The target was the core-binding (CB) domain-containing protein from Oscillospiraceae, possibly a single domain of it: MEELFKEWLANHTTLSANSVYKYSRAIVSISNDMISEKVLSASLYTITSSGDLTPLIKEIYSNASFMQKDKRGNKMYSNALNHYYDFLKER

The starting binder was a nanobody, numbered sequentially along its chain: QVQLVESGGGLVQPGGSLRLSCAASGFTSSLSVNGWFRQDPGKEREFVAALSPLLEITAYADSVKGRFTISRDNAKNTLYLQMNNPKPEDTAVYYCARDYYAFDIRDPEEYDYWGQGTQVTVSS

Predicted starting complex, target first:
Amino acid sequence: MEELFKEWLANHTTLSANSVYKYSRAIVSISNDMISEKVLSASLYTITSSGDLTPLIKEIYSNASFMQKDKRGNKMYSNALNHYYDFLKER
Amino acid sequence: QVQLVESGGGLVQPGGSLRLSCAASGFTSSLSVNGWFRQDPGKEREFVAALSPLLEITAYADSVKGRFTISRDNAKNTLYLQMNNPKPEDTAVYYCARDYYAFDIRDPEEYDYWGQGTQVTVSS
């Protein structure tokens, strides 16, 4: 899913190649953090439908540790999550 | 990257109507939270209306409920504020705002992306 997501970002956005890379890797970082916090059982890249992703995003945005990390990262992580949702919705 | 541009402001008579638009450019998520705020010179920014597709909620300030309607056209990436039956008290600069997520969608501090504002003047 990561390579498909990067390809989708490059083709459907005006993001730079560096931003495409950062957003695709942000999904990995979020996944690792949320698995460690037992919010997730596996990487978000195992989620292939926007309907399955929605309840997970709501849980992630309710997690205080995530929200603190996201603020420190200038909302890069919430941006990446919202892009991944759009990617799944449009496939 | 994200740029928000308001339009549709101007002079309106009490009891009339006006529709504000906020066009976004650049990539934006369908889950983004969107809001309208307003401000008089020398005063703090005041909440008017907001919607969150993720939380499936729409909120209005008590002073505008039943008169103003917020809506969004995802295909055009445009946010609207339909202002029906405006009053002189509604005179202000109106700003659209957007973010990826907001815990309190009524709080202007939750939004990082803002338009330049459009003046709405309701004649007395």

All structures and binding changes described here were computer predictions, not laboratory measurements.

## Variant 1: positions 27 and 100

Mutating the binder from F to S at position 27 in CDR1 and Y to P at position 100 in CDR3 gave a predicted gain. F27 had rested against target T13 and H83, whereas the small serine hydrogen-bonded to H83. Proline gave up the tyrosine's hydrogen bond to target N79, but kept the backbone bond to N82 and lay against K75, S78 and N79. Its ring may have stiffened the loop, although neither mutation was tested alone. Both were carried forward.

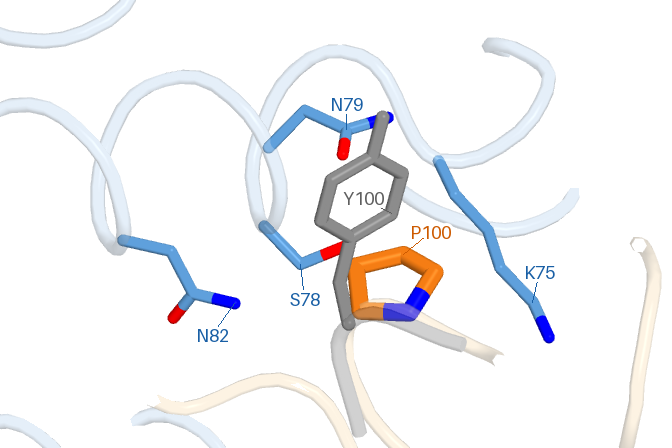
Y to P at position 100, with the old side chain in gray, the new one in orange and target K75, S78, N79 and N82 in blue. Dashes in these pictures mark polar contacts in a single prediction; the text counts only contacts that most of the models share.

## Variant 2: positions 31, 99 and 101

L to G at position 31 in CDR1, with D to R at position 99 and Y to H at position 101 in CDR3, was computed to be strongly unfavorable. In the best design so far, L31 touched target N82 and Y85, D99 formed a salt bridge with target K75, and Y101 met target Y61. The variant could not be placed reliably and was dropped. Removing a hydrophobic side chain and putting a positive charge near a lysine were both plausible causes.

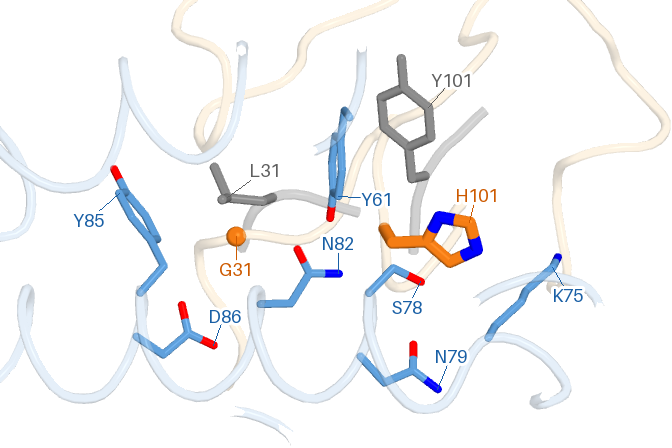
Y to H at position 101 and L to G at position 31, with target residues including Y61, N82 and Y85.

## Variant 3: positions 29, 54 and 100

Combining S to T at position 29 in CDR1, L to I at position 54 in CDR2 and P to Y at position 100 produced a predicted loss. T29 added a hydrogen bond to target N82 and contact with H83, and Y100 recovered its bond to target N79. However, I54 lost target Y61, and binder L31 lost target N82. The missing packing may have outweighed the new bonds, and none of these mutations was kept.

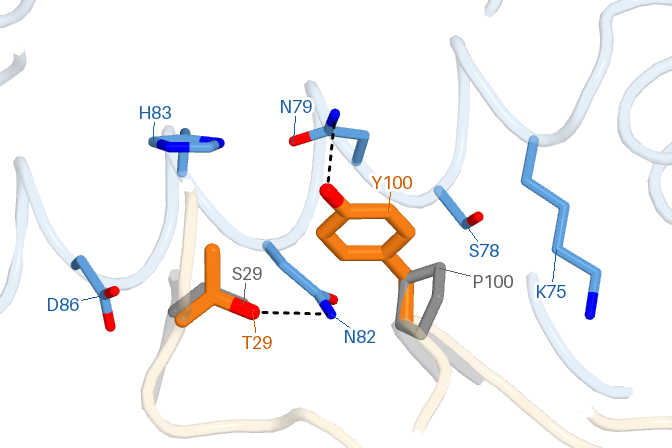
P to Y at position 100 and S to T at position 29, with target residues including N79, N82 and H83.

## Variant 4: position 31

On its own, L to H at position 31 caused a large predicted loss and was discarded. Leucine had lain against target N82 and Y85, while histidine yielded no dependable binding geometry. This helical surface probably suited an aliphatic side chain better than a polar ring.

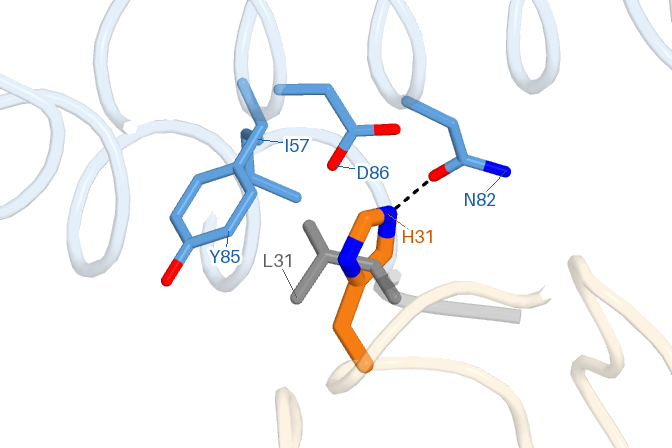
L to H at position 31, with target I57, N82, Y85 and D86.

## Variant 5: position 112

D to T at position 112 in CDR3 was computed to be favorable. Aspartate had formed a salt bridge with target K75, which threonine only grazed. Binder E110 also lost its backbone hydrogen bond to that lysine, D99 its packing against it, and S27 its bond to target H83. These lost contacts did not explain the gain, but the variant became the best design so far.

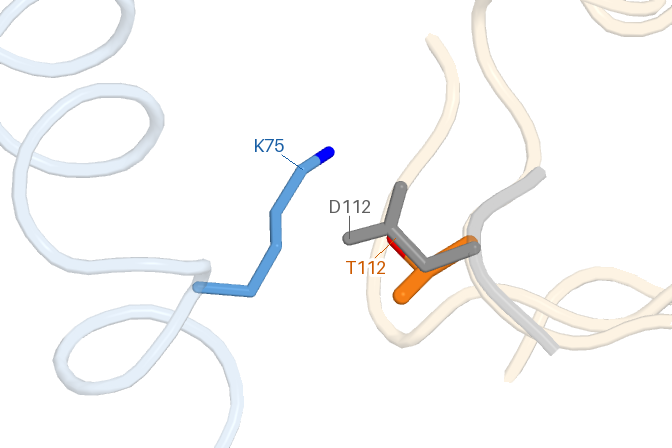
D to T at position 112, with target K75.

## Variant 6: positions 27, 52 and 58

S to F at position 27, together with S to N at position 52 and T to I at position 58 in CDR2, brought a large predicted gain. Serine had only skimmed the target. The restored phenylalanine nestled among target L9, T13, L15, Y23, N79 and H83, a broader fit than it had in the starting design. Binder T28 gained a backbone hydrogen bond to target H83, S29 settled against the same histidine, and L55 reached target K58.

Burial of the aromatic ring in a partly hydrophobic pocket was a plausible explanation. Positions 52 and 58 made no lasting target contact before or after, but indirect effects could not be excluded. All three mutations were carried forward.

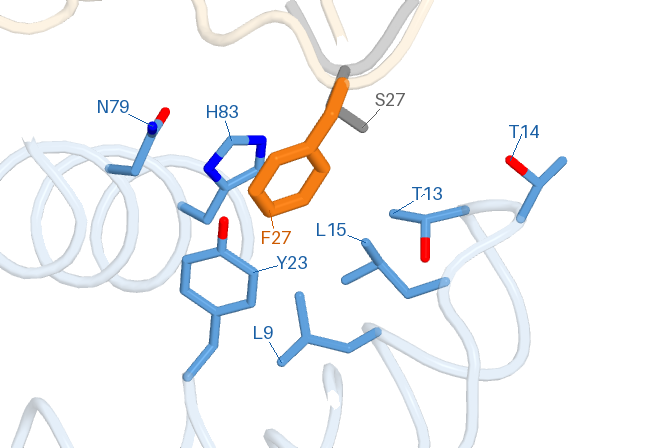
S to F at position 27, with target residues including L9, L15, Y23 and H83.

## Variant 7: positions 27, 55 and 101

This variant carried F to Y at position 27, L to I at position 55 in CDR2 and Y to F at position 101, and showed a large predicted loss. Y27 retained only target T13 and H83, suggesting that the pocket did not accommodate its hydroxyl. Binder T28 lost its bond to target H83, and S29 shifted from target N82 and H83 to D86. I55 and F101 kept their predecessors' contacts, though either could still have contributed. The variant was set aside.

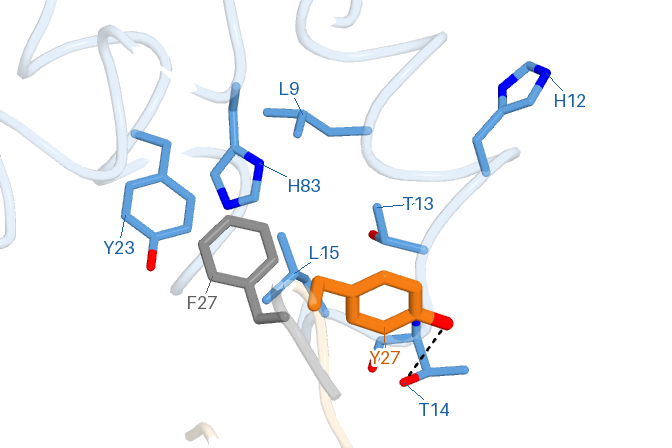
F to Y at position 27, with target residues including L9, T13, Y23 and H83.

## Variant 8: positions 27, 29 and 54

F to Y at position 27, S to F at position 29 and L to F at position 54 were jointly computed to be highly unfavorable and were not retained. All three enlarged side chains that already touched the target, and F29 could not supply the serine's hydroxyl for bonding to target N82. Crowding was a reasonable guess, but no trustworthy complex emerged to show it.

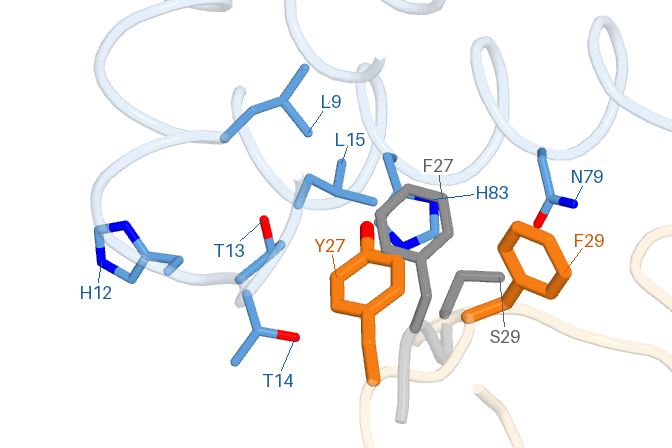
F to Y at position 27 and S to F at position 29, overlaid on the earlier design's pose, with target residues including L9, T13 and H83.

## Variant 9: position 29

Tested alone, S to T at position 29 gave a predicted loss, so serine stayed. Threonine preserved the hydrogen bond to target N82 and the packing with N82 and H83. Its neighbors suffered instead, as binder T28 lost its backbone bond to target H83 and L31 lost contact with target N82. The extra methyl group may have nudged CDR1 out of position.

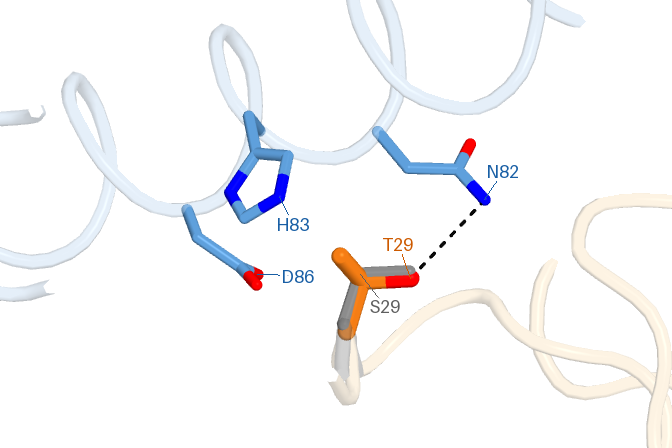
S to T at position 29, with target N82, H83 and D86.

## Variant 10: position 54

The single mutation L to I at position 54 led to a large predicted loss and was rejected. Both isomers touched target I57, K58 and Y61, and only the packing of binder D99 against target K75 disappeared. The contacts did not account for so large an effect, although branching closer to the backbone might have fitted this helix less well.

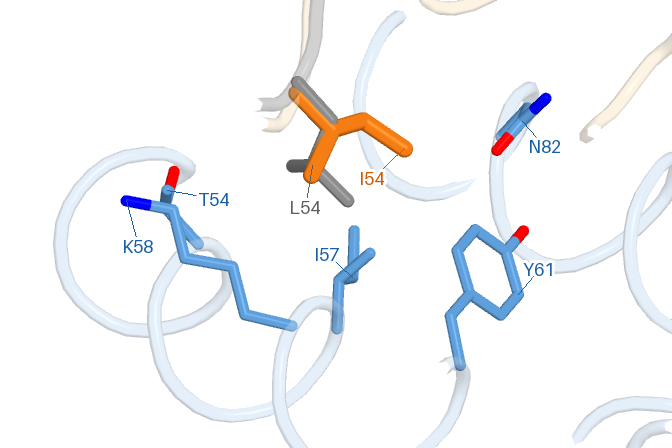
L to I at position 54, with target residues including I57, K58 and Y61.

## Variant 11: positions 54 and 100

Pairing L to I at position 54 with P to Y at position 100 was computed to be strongly unfavorable. The mutations altered the residues facing target I57, K58 and Y61 and target K75, S78 and N79, and the binder's placement became uncertain. Since isoleucine alone had been costly, the tyrosine's share was unclear. Neither was kept.

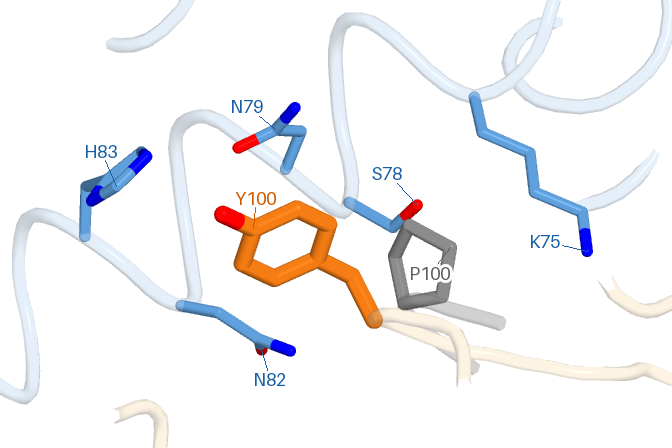
P to Y at position 100, with target residues including K75, S78 and N79.

## Variant 12: positions 27, 29 and 30

Within CDR1, F to Y at position 27, S to I at position 29 and S to L at position 30 produced a large predicted loss. Y27 left target L9, L15, Y23 and N79 and picked up W8, H12 and D86. I29 lost the hydrogen bond to target N82, and T28 its bond to target H83. L30 touched target Y85, D86 and K89, but kept only the backbone bond of the serine's two bonds to D86. The new packing apparently could not replace the pocket fit and polar network, and the variant was dropped.

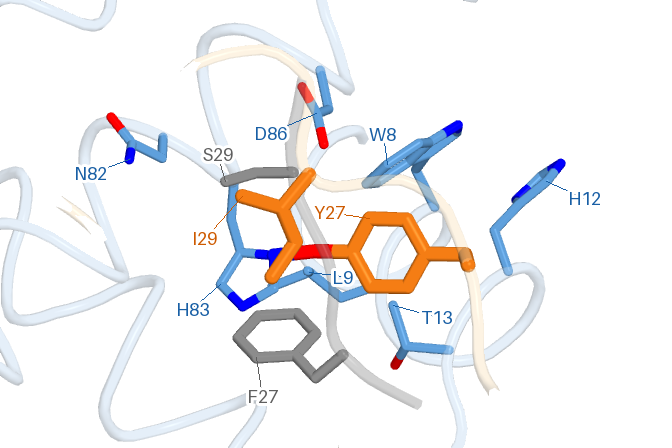
F to Y at position 27 and S to I at position 29, with the old binder overlaid on the new pose and target residues including W8, H12 and H83.

## Variant 13: position 31

L to P at position 31 was computed to be very unfavorable, and leucine remained. No reliable arrangement of the complex was found. Proline probably lacked the reach to cover target N82 and Y85, and may also have distorted the CDR1 backbone.

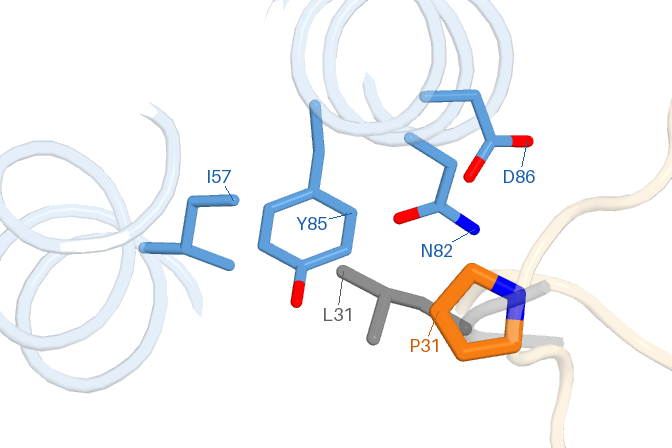
L to P at position 31, overlaid on the earlier design's pose, with target I57, N82, Y85 and D86.

## Variant 14: position 55

With L to V at position 55, the design took a large predicted loss. Leucine had leaned on target K58, which the shorter valine scarcely reached. Lysine's long hydrocarbon stem offers a surface for nonpolar packing, so side-chain length probably mattered. Leucine was retained.

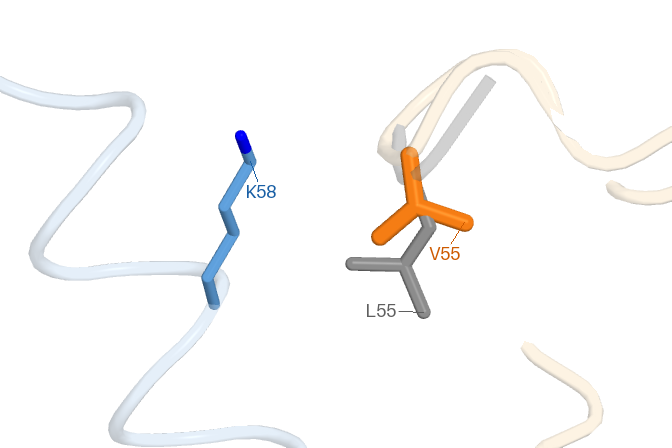
L to V at position 55, with target K58.

## Variant 15: position 103

F to W at position 103 in CDR3 was computed to be about neutral. Phenylalanine had only brushed target Y61, whereas tryptophan hydrogen-bonded to its backbone and spread over target S62, N63, A64 and M67. The added contacts brought no evident benefit, for reasons that were unclear, and the mutation was not adopted.

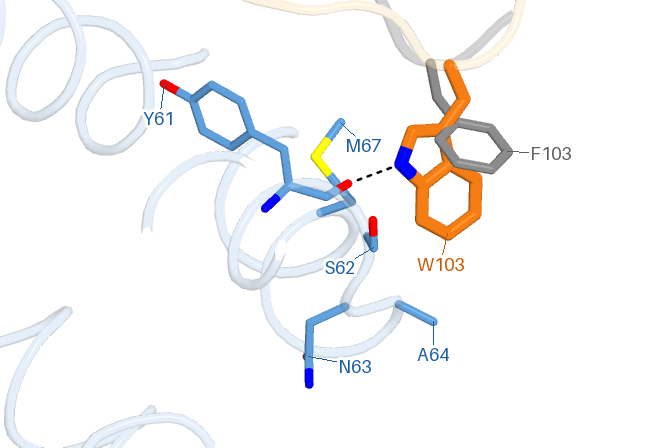
F to W at position 103, with target Y61, S62, N63, A64 and M67.

## Variant 16: positions 27 and 55

F to I at position 27 and L to Y at position 55 together gave a large predicted loss and were discarded. I27 held target T13, L15 and H83 but missed L9, Y23 and N79, while binder T28 and S29 lost their hydrogen bonds to the target. Y55 still touched target K58. An underfilled pocket was the more visible explanation, though the two effects were not separated.

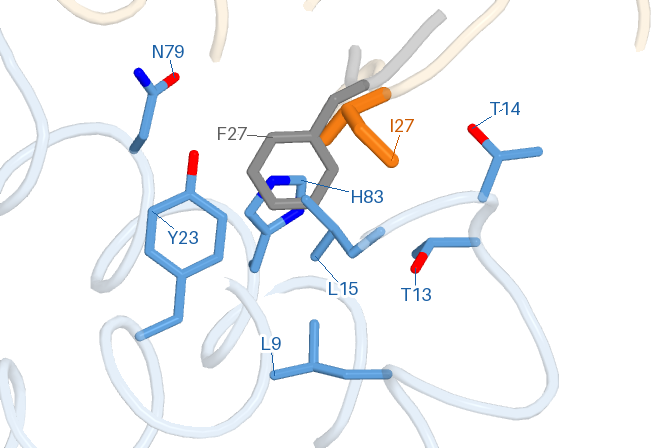
F to I at position 27, with target residues including L9, L15, Y23 and N79.

## Variant 17: positions 29 and 100

S to K at position 29 with P to I at position 100 was computed to be unfavorable. K29 exchanged the contacts with target N82 and H83 for a salt bridge to E90 and a backbone bond to D86. I100 kept the proline's packing but lost the backbone bond to target N82. Binder T28 and S30 gained some packing, yet F27 slipped from target T13, L15 and Y23. The new salt bridge seemed insufficient to pay for this rearrangement, and the best design so far stood.

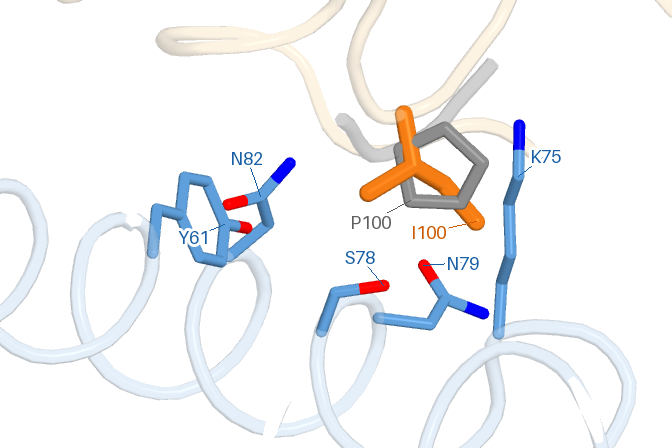
P to I at position 100, with target residues including K75, S78, N79 and N82.

## Variant 18: positions 30 and 31

Mutating S to R at position 30 and L to T at position 31 resulted in a large predicted loss. The variant had no credible docked structure and was not kept. Arginine might have paired with target D86, but perhaps could not mimic the serine's short-range hydrogen bonding, while threonine offered less nonpolar surface to target Y85.

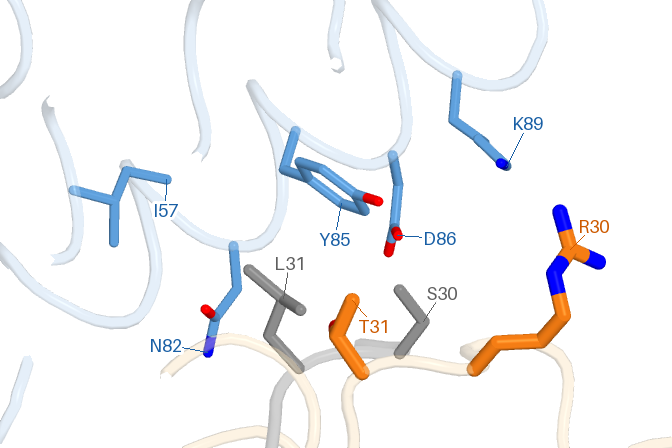
L to T at position 31 and S to R at position 30, with target residues including N82, Y85 and D86.

## What the predictions favored

The best design overall was variant 6, a large predicted gain over the start: QVQLVESGGGLVQPGGSLRLSCAASGFTSSLSVNGWFRQDPGKEREFVAALNPLLEIIAYADSVKGRFTISRDNAKNTLYLQMNNPKPEDTAVYYCARDPYAFDIRDPEEYTYWGQGTQVTVSS

It carried S to N at position 52, T to I at position 58, Y to P at position 100 and D to T at position 112, with F27 restored. Its interface was predicted with confidence.

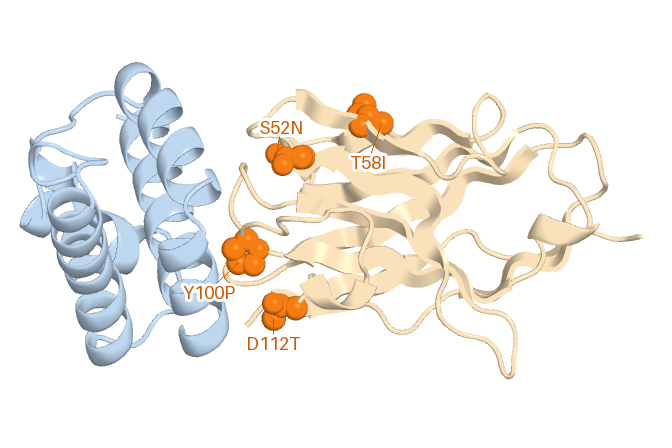
The whole final complex, with the target in pale blue, the binder in pale orange and side chains that differ from the start as orange spheres.

In the binder's CDR1, the predictions favored phenylalanine at position 27 for the pocket around target L9, L15 and Y23, alongside a backbone bond from T28 to target H83. They favored small serines at positions 29 and 30, bonding to target N82 and D86, and leucine at position 31 against target N82 and Y85. In CDR2, they favored leucine at position 54 against target I57, K58 and Y61, and another at position 55 long enough to reach K58. The preferred CDR3 paired acidic D99 with target K75, set P100 against target S78 and N79, and laid aromatic Y101 on target Y61 and M67, although none of these three was tested alone. A second acidic residue for target K75, at position 112, was dispensable.

The predictions argued against histidine or proline at position 31, and against even conservative beta-branched replacements at positions 29, 54 and 55. Once F27 had filled its pocket, every combination that replaced it or enlarged either of those serines was also computed to be unfavorable. Preserving the shape of this fit generally counted for more than adding contacts.